Shaping a minibinder for ribonuclease VapC1

The target is VapC1 from Haemophilus influenzae: MIYMLDTNIIIYLMKNRPKIIAERVSQLLPNDRLVMSFITYAELIKGAFGSQNYEQSIRAIELLTERVNVLYPNEQICLHYGKWANTLKKQGRPIGNNDLWIACHALSLNAVLITHNVKEFQRITDLQWQDWTK

The starting binder has 92 residues: QPYKFNLGSFLLMLHLKEVAAEIKANPGISLAKLQQLFNKALEYLQFALEQDDDDFDDLEDMYQRDKGGGDEDEEEFERRRRRRRERRRRRR

Folding the sequences together gives this model.
Amino acid sequence: MIYMLDTNIIIYLMKNRPKIIAERVSQLLPNDRLVMSFITYAELIKGAFGSQNYEQSIRAIELLTERVNVLYPNEQICLHYGKWANTLKKQGRPIGNNDLWIACHALSLNAVLITHNVKEFQRITDLQWQDWTK
Amino acid sequence: QPYKFNLGSFLLMLHLKEVAAEIKANPGISLAKLQQLFNKALEYLQFALEQDDDDFDDLEDMYQRDKGGGDEDEEEFERRRRRRRERRRRRR
């Protein structure tokens, strides 16, 4: 199974004591993968440029991506984006633009999105998601 | 003071799980490969020991500001409008 960690989960790991996440990670099977979207990577890099200790932030991101690999987009992400951007707009229930790209990336891979921002992502009904903070 | 489970500890845990699986799958694993695997574990451990409680506060603050930024959405909208106007002008 591919598990895509959302940006908020990664920041939760970096700041908080991720005991519950560690328990979930200990249960992963040998063929399970931890990944992040290139959008999440971009958000982390943006945060690093805004931090007072850029080098420390970049070092942490580098070490993280050795284990939580950054995946880059395929064409299918765009089809999911076109569909869901219009669907959510017609329903009057917009989602943040970066969050929509992350969701569409997970859809393109048949991945499970790991997030604690459940209210945003549950609007995308064919998206598999789990909250590893609960 | 009690040990804090931080990013470095998380990365070390992931790495050690993978090391255990690799050793189990490869009984003939070389000493050089074993040393590489444990040297990487030491890197994650050192990173864990160097972390402070307030590390990454700035990175978190930047991310949270972006999530609350309705003004950022307006700037993206106006950028798109500007680009459309420029493209129409070029086509005339």
């Amino acid at each position: 199974m591919i598990y895509m960690l959302d940006t908020n989960i990664i920041i939760y790991l970096m700041k908080n004591r991720p005991k519950i996440i560690a328990e979930r990670v200990s249960q992963l099977l040998p063929n399970d993968r931890l990944v992040m979207s290139f959008i999440t990577y971009a958000e982390l890099i943006k945060g690093a440029f805004g931090s007072q200790n850029y080098e420390q932030s970049i070092r942490a991101i580098e070490l993280l991506t050795e284990r939580v690999n950054v995946l880059y987009p395929n064409e299918q992400i765009c089809l999911h984006y076109g569909k869901w951007a219009n669907t959510l707009k017609k329903q009057g229930r917009p989602i943040g633009n970066n969050d929509l790209w992350i969701a569409c990336h997970a859809l393109s891979l048949n991945a499970v999105l790991i997030t604690h921002n459940v209210k945003e992502f549950q609007r995308i009904t064919d998206l598999q998601w789990q909250d590893w903070t609960k | 003071q009690p040990y804090k489970f931080n990013l470095g500890s998380f990365l070390l845990m992931l790495h050690l799980k993978e090391v255990a699986a690799e050793i189990k799958a490869n009984p003939g694993i070389s000493l050089a490969k074993l040393q590489q695997l444990f040297n990487k574990a030491l890197e994650y451990l050192q990173f864990a020991l160097e972390q402070d409680d307030d590390d990454f506060d700035d990175l978190e603050d930047m991310y949270q500001r972006d999530k609350g930024g309705g003004d950022e959405d307006e700037e993206e909208f106006e950028r798109r409008r500007r680009r459309r106007r420029e493209r129409r002008r070029r086509r005339r």

The site is mostly helical. Binder helices 1 and 2 cover a nonpolar target surface that includes Met14, Val25, Ala60 and Leu63, bordered by Arg59, Glu66 and Arg67. Binder helix 3 lies across target Ile11 and Gly47, with salt bridges to Lys15, Lys46 and Asp99.

All structures and binding outcomes here are computed, not measured. Each step modifies the running best, initially the starting binder.

Q: Leu59, in binder helix 3, touches target Ile11 and Gly47. Is p.Leu59Tyr predicted to impair binding?

A: Yes, predicted binding is impaired, so leucine stays. Tyrosine reaches target Met14, Leu44, Gly47, Ala48 and Ser57 and hydrogen-bonds to the Leu44 and Ala48 backbone. Burying its hydroxyl may cost more than those bonds repay.

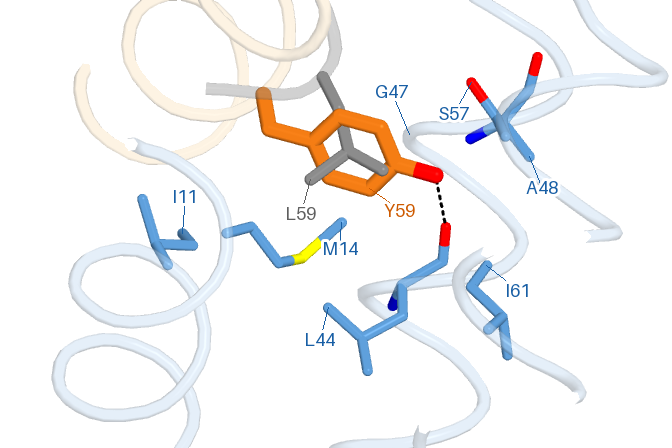
The p.Leu59Tyr swap, old side chain gray and new orange, with target residues including Ile11, Leu44 and Ala48 in blue. Each close-up shows one of several predicted models, with close polar atoms joined by dashes; the discussion ignores those that don't recur across predictions.

Q: Binder loop residue Gln51 grazes target Met14, while Leu59 rests on target Ile11 and Gly47. Does p.Gln51Glu with p.Leu59Phe retain less predicted affinity than the running best?

A: No, it is predicted to retain about the same, and neither is kept. Glutamate skims target Asn16 and Gln56, while phenylalanine enters the target pocket around Met14, Leu44 and Ile61. The separate effects are unresolved.

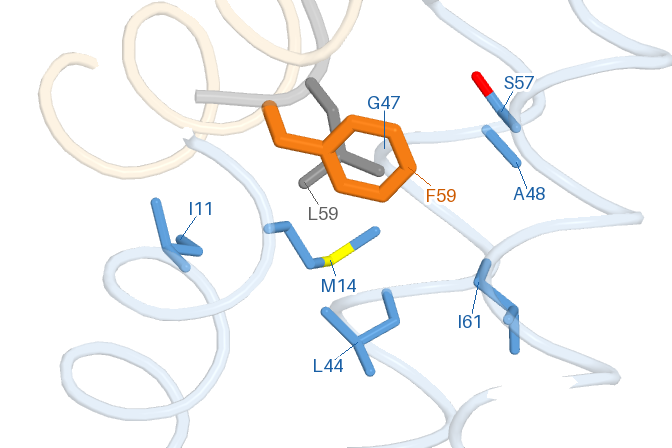
The p.Leu59Phe swap with target Met14, Leu44 and Ile61.

Q: Met13, in binder helix 1, lies against target Ala22 and Val25. Would p.Met13Arg hurt the modelled grip?

A: No, predicted binding holds steady, and methionine stays. Arginine only brushes target Ala22, suggesting that the lost packing contributes little.

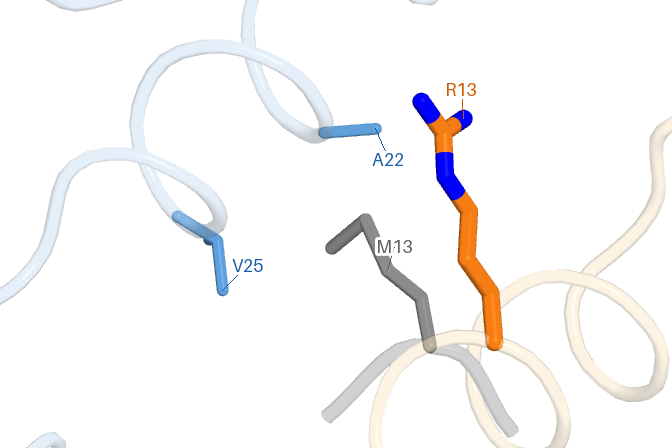
The p.Met13Arg swap with target Ala22 and Val25.

Q: Phe10, in binder helix 1, contacts target Leu13, Ile21 and Val25. With p.Phe10Asn, is the binder expected to become less sticky?

A: No, it is predicted to be stickier, and becomes the running best. Asparagine gives up that packing and hydrogen-bonds to target Asn16, which also gains a backbone hydrogen bond with binder Phe5. A small polar side chain may let this end of the binder settle against the target loop.

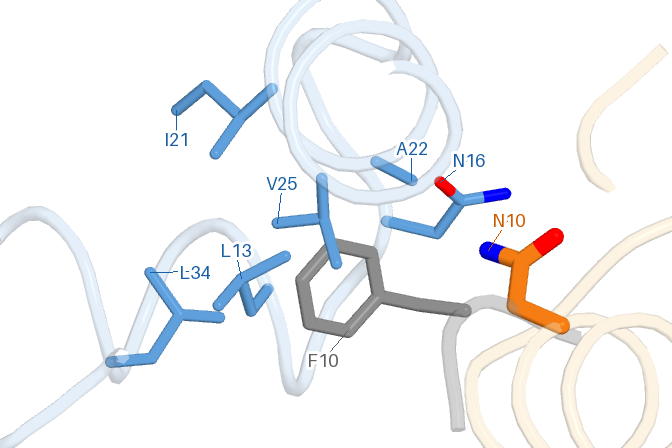
The p.Phe10Asn swap with target Leu13, Asn16, Ile21 and Val25.

Q: In binder helix 1, Asn10 bonds to target Asn16 and Leu14 touches target Ser26. Is the variant with p.Asn10Tyr and p.Leu14Asp predicted to be the better binder?

A: No, it is predicted slightly worse, and both are dropped. Tyrosine meets target Leu13 and Val25, while aspartate makes a salt bridge and a backbone hydrogen bond with target Arg67. Losing the Asn16 bond may outweigh these gains, though either swap could be responsible.

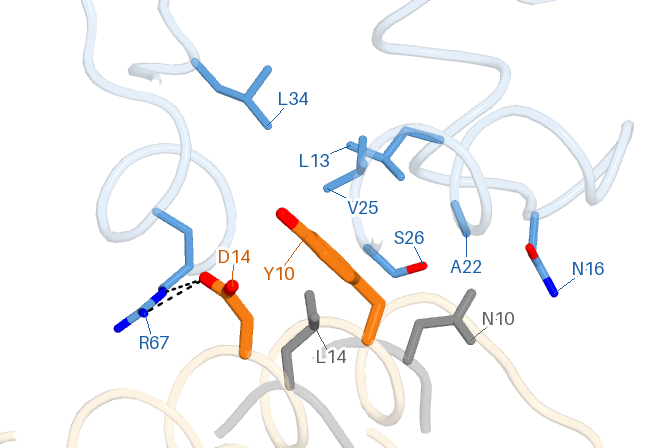
The p.Asn10Tyr and p.Leu14Asp swaps with target Leu13, Asn16, Val25 and Arg67.

Q: Lys67, in binder helix 3, forms a salt bridge with target Asp99. Does p.Lys67Arg impair computed binding?

A: No, computed binding is left intact, and lysine stays. Arginine makes the same bridge, so either positive side chain seems to serve.

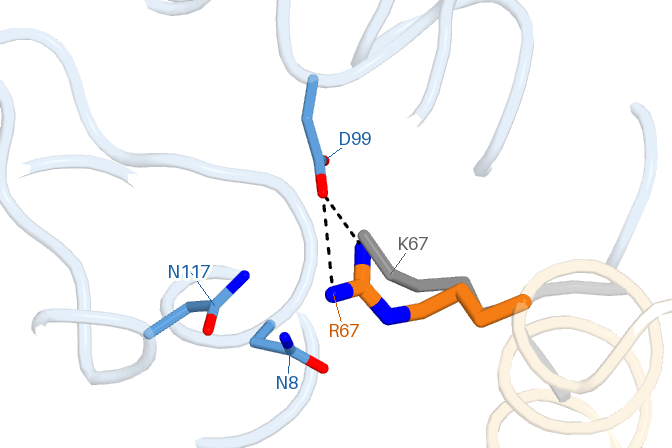
The p.Lys67Arg swap with target Asn8, Asp99 and Asn117.

Q: Binder loop residue Phe5 has a backbone hydrogen bond with target Asn16, and Arg88, in binder helix 4, grazes target Gln52. Does p.Phe5Ser with p.Arg88His retain less predicted affinity?

A: No, it is predicted to hold slightly more, and both carry forward. Serine keeps the backbone bond and adds another hydrogen bond to target Asn16, while histidine makes no lasting target contact. The added bond is a plausible cause, but this step isolates neither swap.

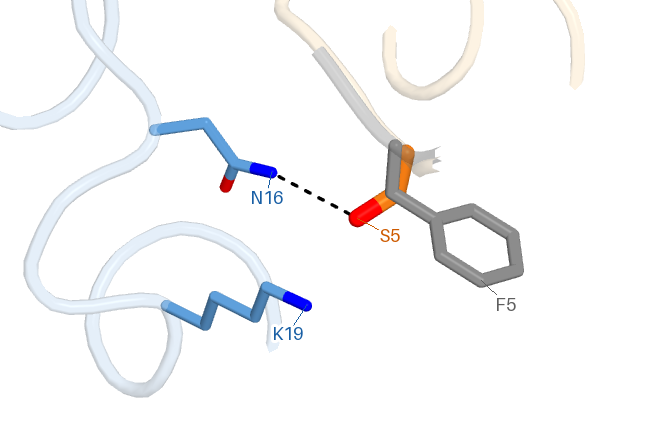
The p.Phe5Ser swap with target Asn16 and Lys19.

Q: In binder helix 3, Met62 rests on target Gly50 and Gln64 hydrogen-bonds to target Asn8. Would p.Met62Ser with p.Gln64Val hurt the modelled grip?

A: No, binding is expected to hold steady, and neither is kept. Serine only skims target Lys46, Gly47 and Gly50, and valine finds no steady partner. The old contacts may be dispensable, or offset by small gains elsewhere.

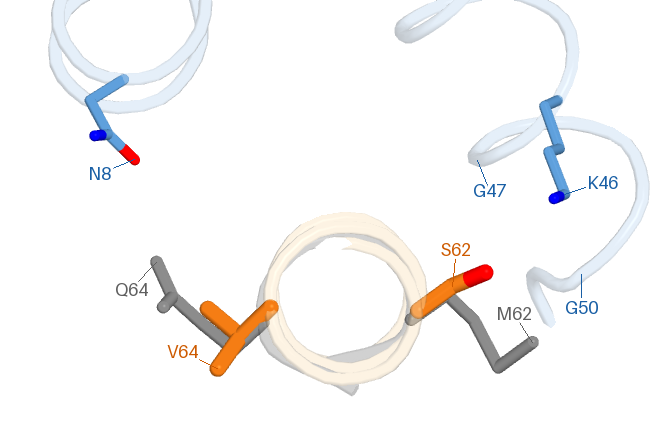
The p.Met62Ser and p.Gln64Val swaps with target Asn8, Lys46, Gly47 and Gly50.

Q: Lys40, in binder helix 2, forms a salt bridge with target Glu66, and binder Met62 touches target Gly50. With p.Lys40His and p.Met62Leu, is the binder predicted to be less sticky?

A: No, it is predicted about equally sticky, and the running best stands. Histidine hydrogen-bonds to target Glu66 and leucine covers target Gly50, so each probably fills its predecessor's role.

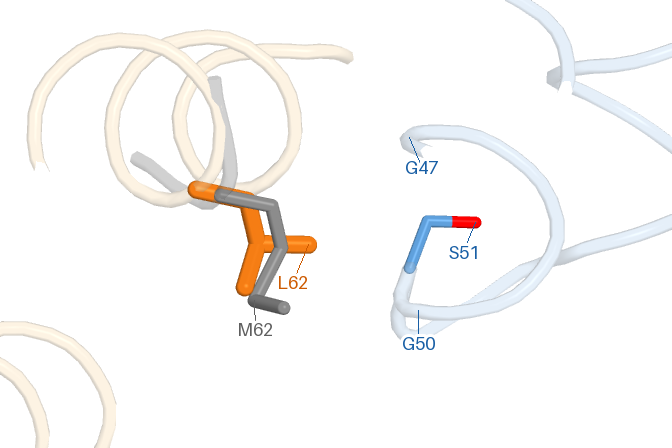
The p.Met62Leu swap with target Gly47, Gly50 and Ser51.

Q: Binder Leu59 still touches target Ile11 and Gly47. Is the p.Leu59Met variant predicted to be the better binder?

A: Yes, it is predicted slightly better, and becomes the running best. Methionine contacts target Met14, Leu44 and Gly47, and binder Met62 now touches that glycine too. A flexible nonpolar chain may fit this pocket without the cost of burying tyrosine's hydroxyl.

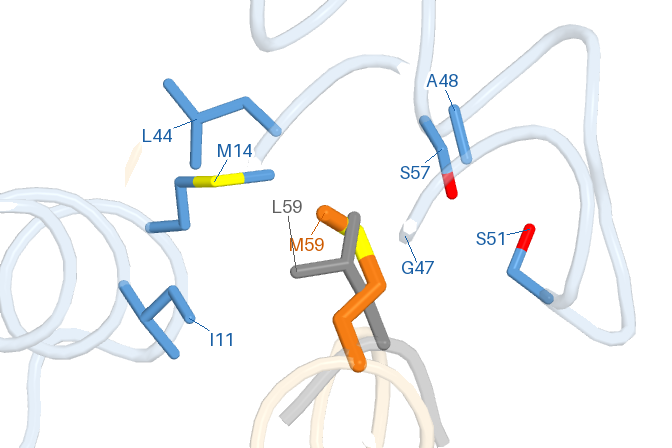
The p.Leu59Met swap with target Ile11, Met14, Leu44 and Gly47.

Q: Leu7, in binder helix 1, nestles against target Met14, Ala60 and Leu64. Does p.Leu7Val impair predicted binding?

A: No, predicted binding is left intact, and leucine stays. Valine touches target Leu13, Met14 and Leu64, so this greasy patch apparently accepts a shorter nonpolar side chain.

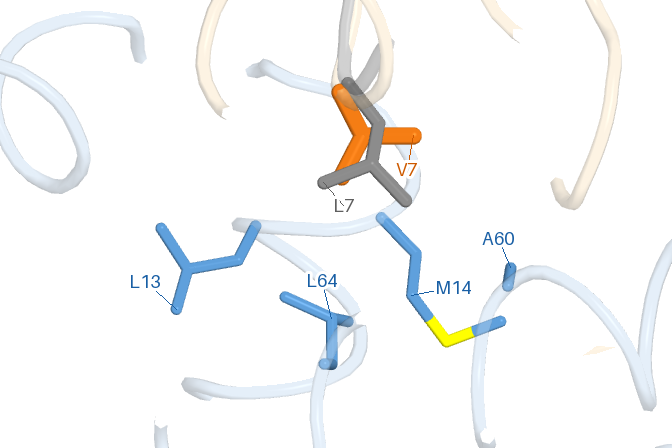
The p.Leu7Val swap with target Leu13, Met14, Ala60 and Leu64.

Q: Binder Met59 sits among target Met14, Leu44 and Gly47. Does the p.Met59Phe variant retain less computed affinity?

A: No, computed affinity is about the same, and methionine stays. The ring adds target Ala48, Ser51, Ser57 and Ile61 to those contacts, but binder Asp57 loses its bridge to target Lys15 and binder Glu60 leaves target Ile11. Gains and losses may cancel.

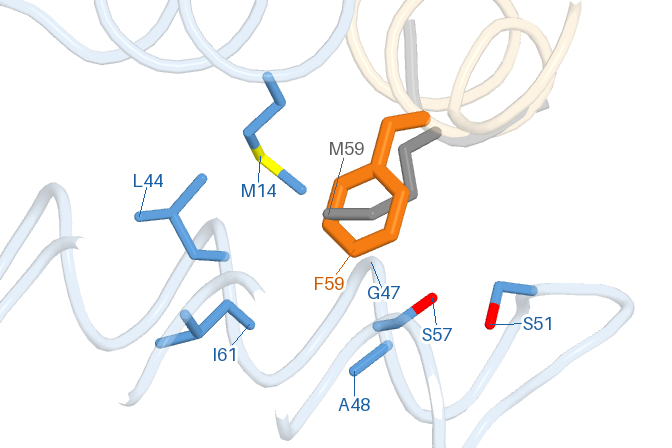
The p.Met59Phe swap with target Met14, Leu44, Ala48 and Ile61.

Q: Binder loop residue Phe56 lies against target Met14, Gln56, Ser57 and Ala60. Would p.Phe56Trp hurt the modelled grip?

A: Yes, predicted binding is far weaker, so phenylalanine stays. Tryptophan keeps those partners, adds target Lys15 and hydrogen-bonds to the target Met14 backbone. However, binder Leu7, Glu43 and Asp53 lose contact with target Ala60, Leu63 and Arg17, respectively. The larger ring may displace its surroundings, though the contacts alone do not explain so large a drop.

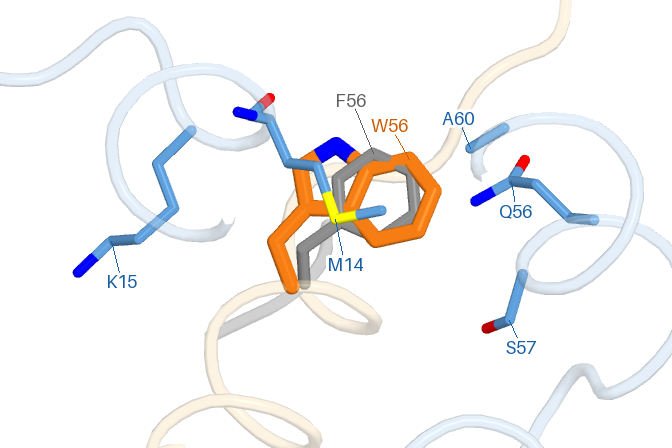
The p.Phe56Trp swap with target Met14, Lys15, Gln56, Ser57 and Ala60.

Q: Binder Met62 covers target Gly47 and Gly50. With p.Met62Asp, is the binder expected to become less sticky?

A: No, it is predicted about equally sticky, and methionine stays. Aspartate trades the packing for a salt bridge to target Lys46. Together with the serine and leucine results, this suggests a permissive position.

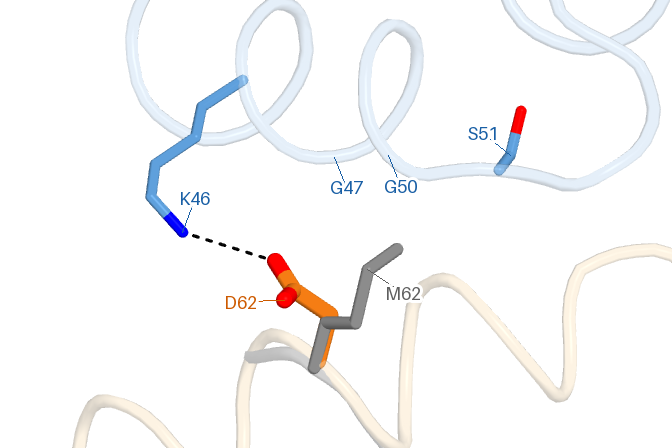
The p.Met62Asp swap with target Lys46, Gly47 and Gly50.

Q: Glu50, in binder helix 2, only brushes target Gln56. Is the p.Glu50His variant predicted to be the better binder?

A: No, it is predicted comparable, and glutamate stays. The new residue gains a backbone hydrogen bond with target Gln56, perhaps too peripheral to matter.

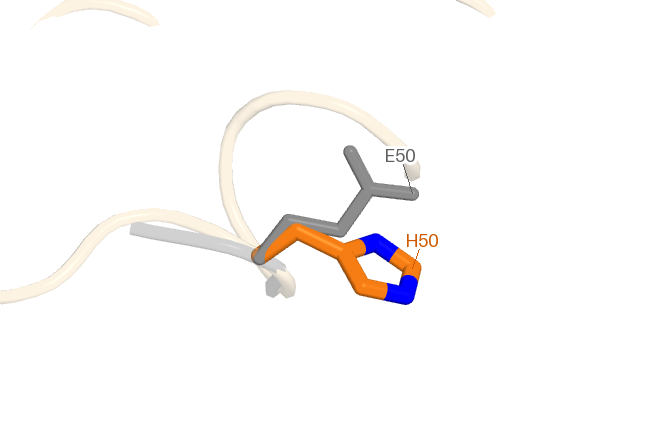
The p.Glu50His swap, with no target residue near enough to draw.

The overall best carries p.Phe5Ser, p.Phe10Asn, p.Leu59Met and p.Arg88His. It is predicted to bind far better than the starting binder, with a confidently modelled interface.

Its sequence is: QPYKSNLGSNLLMLHLKEVAAEIKANPGISLAKLQQLFNKALEYLQFALEQDDDDFDDMEDMYQRDKGGGDEDEEEFERRRRRRRERHRRRR

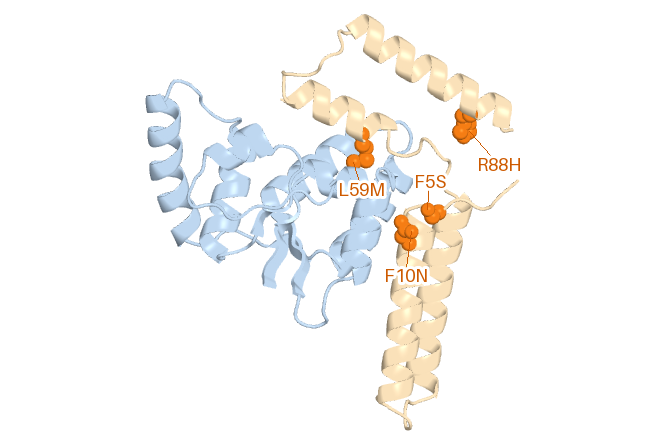
The final complex, target pale blue and binder pale orange, with side chains that differ from the start as orange spheres.

The predictions favor a nonpolar center, with binder Leu7, Leu11, Tyr44, Phe47 and Phe56 over target Met14, Ala60 and Leu63, and binder Tyr63 against target Ile11. Binder position 59 suits methionine, or comparably phenylalanine, reaching toward target Leu44. Beside target Asn16, they favor small hydrogen-bonding side chains: binder Asn10 and, less certainly, Ser5.

Complementary charges ring this center. Binder Glu18, Lys40, Glu43, Asp57, Asp66 and Lys67 pair with target Arg67, Glu66, Arg59, Lys15, Lys46 and Asp99, respectively, though most of these pairs go untested. Binder positions 13, 50 and 62 appear tolerant. The predictions disfavor tyrosine at binder position 59, mildly disfavor binder Tyr10 combined with Asp14, and weigh most heavily against tryptophan at binder position 56.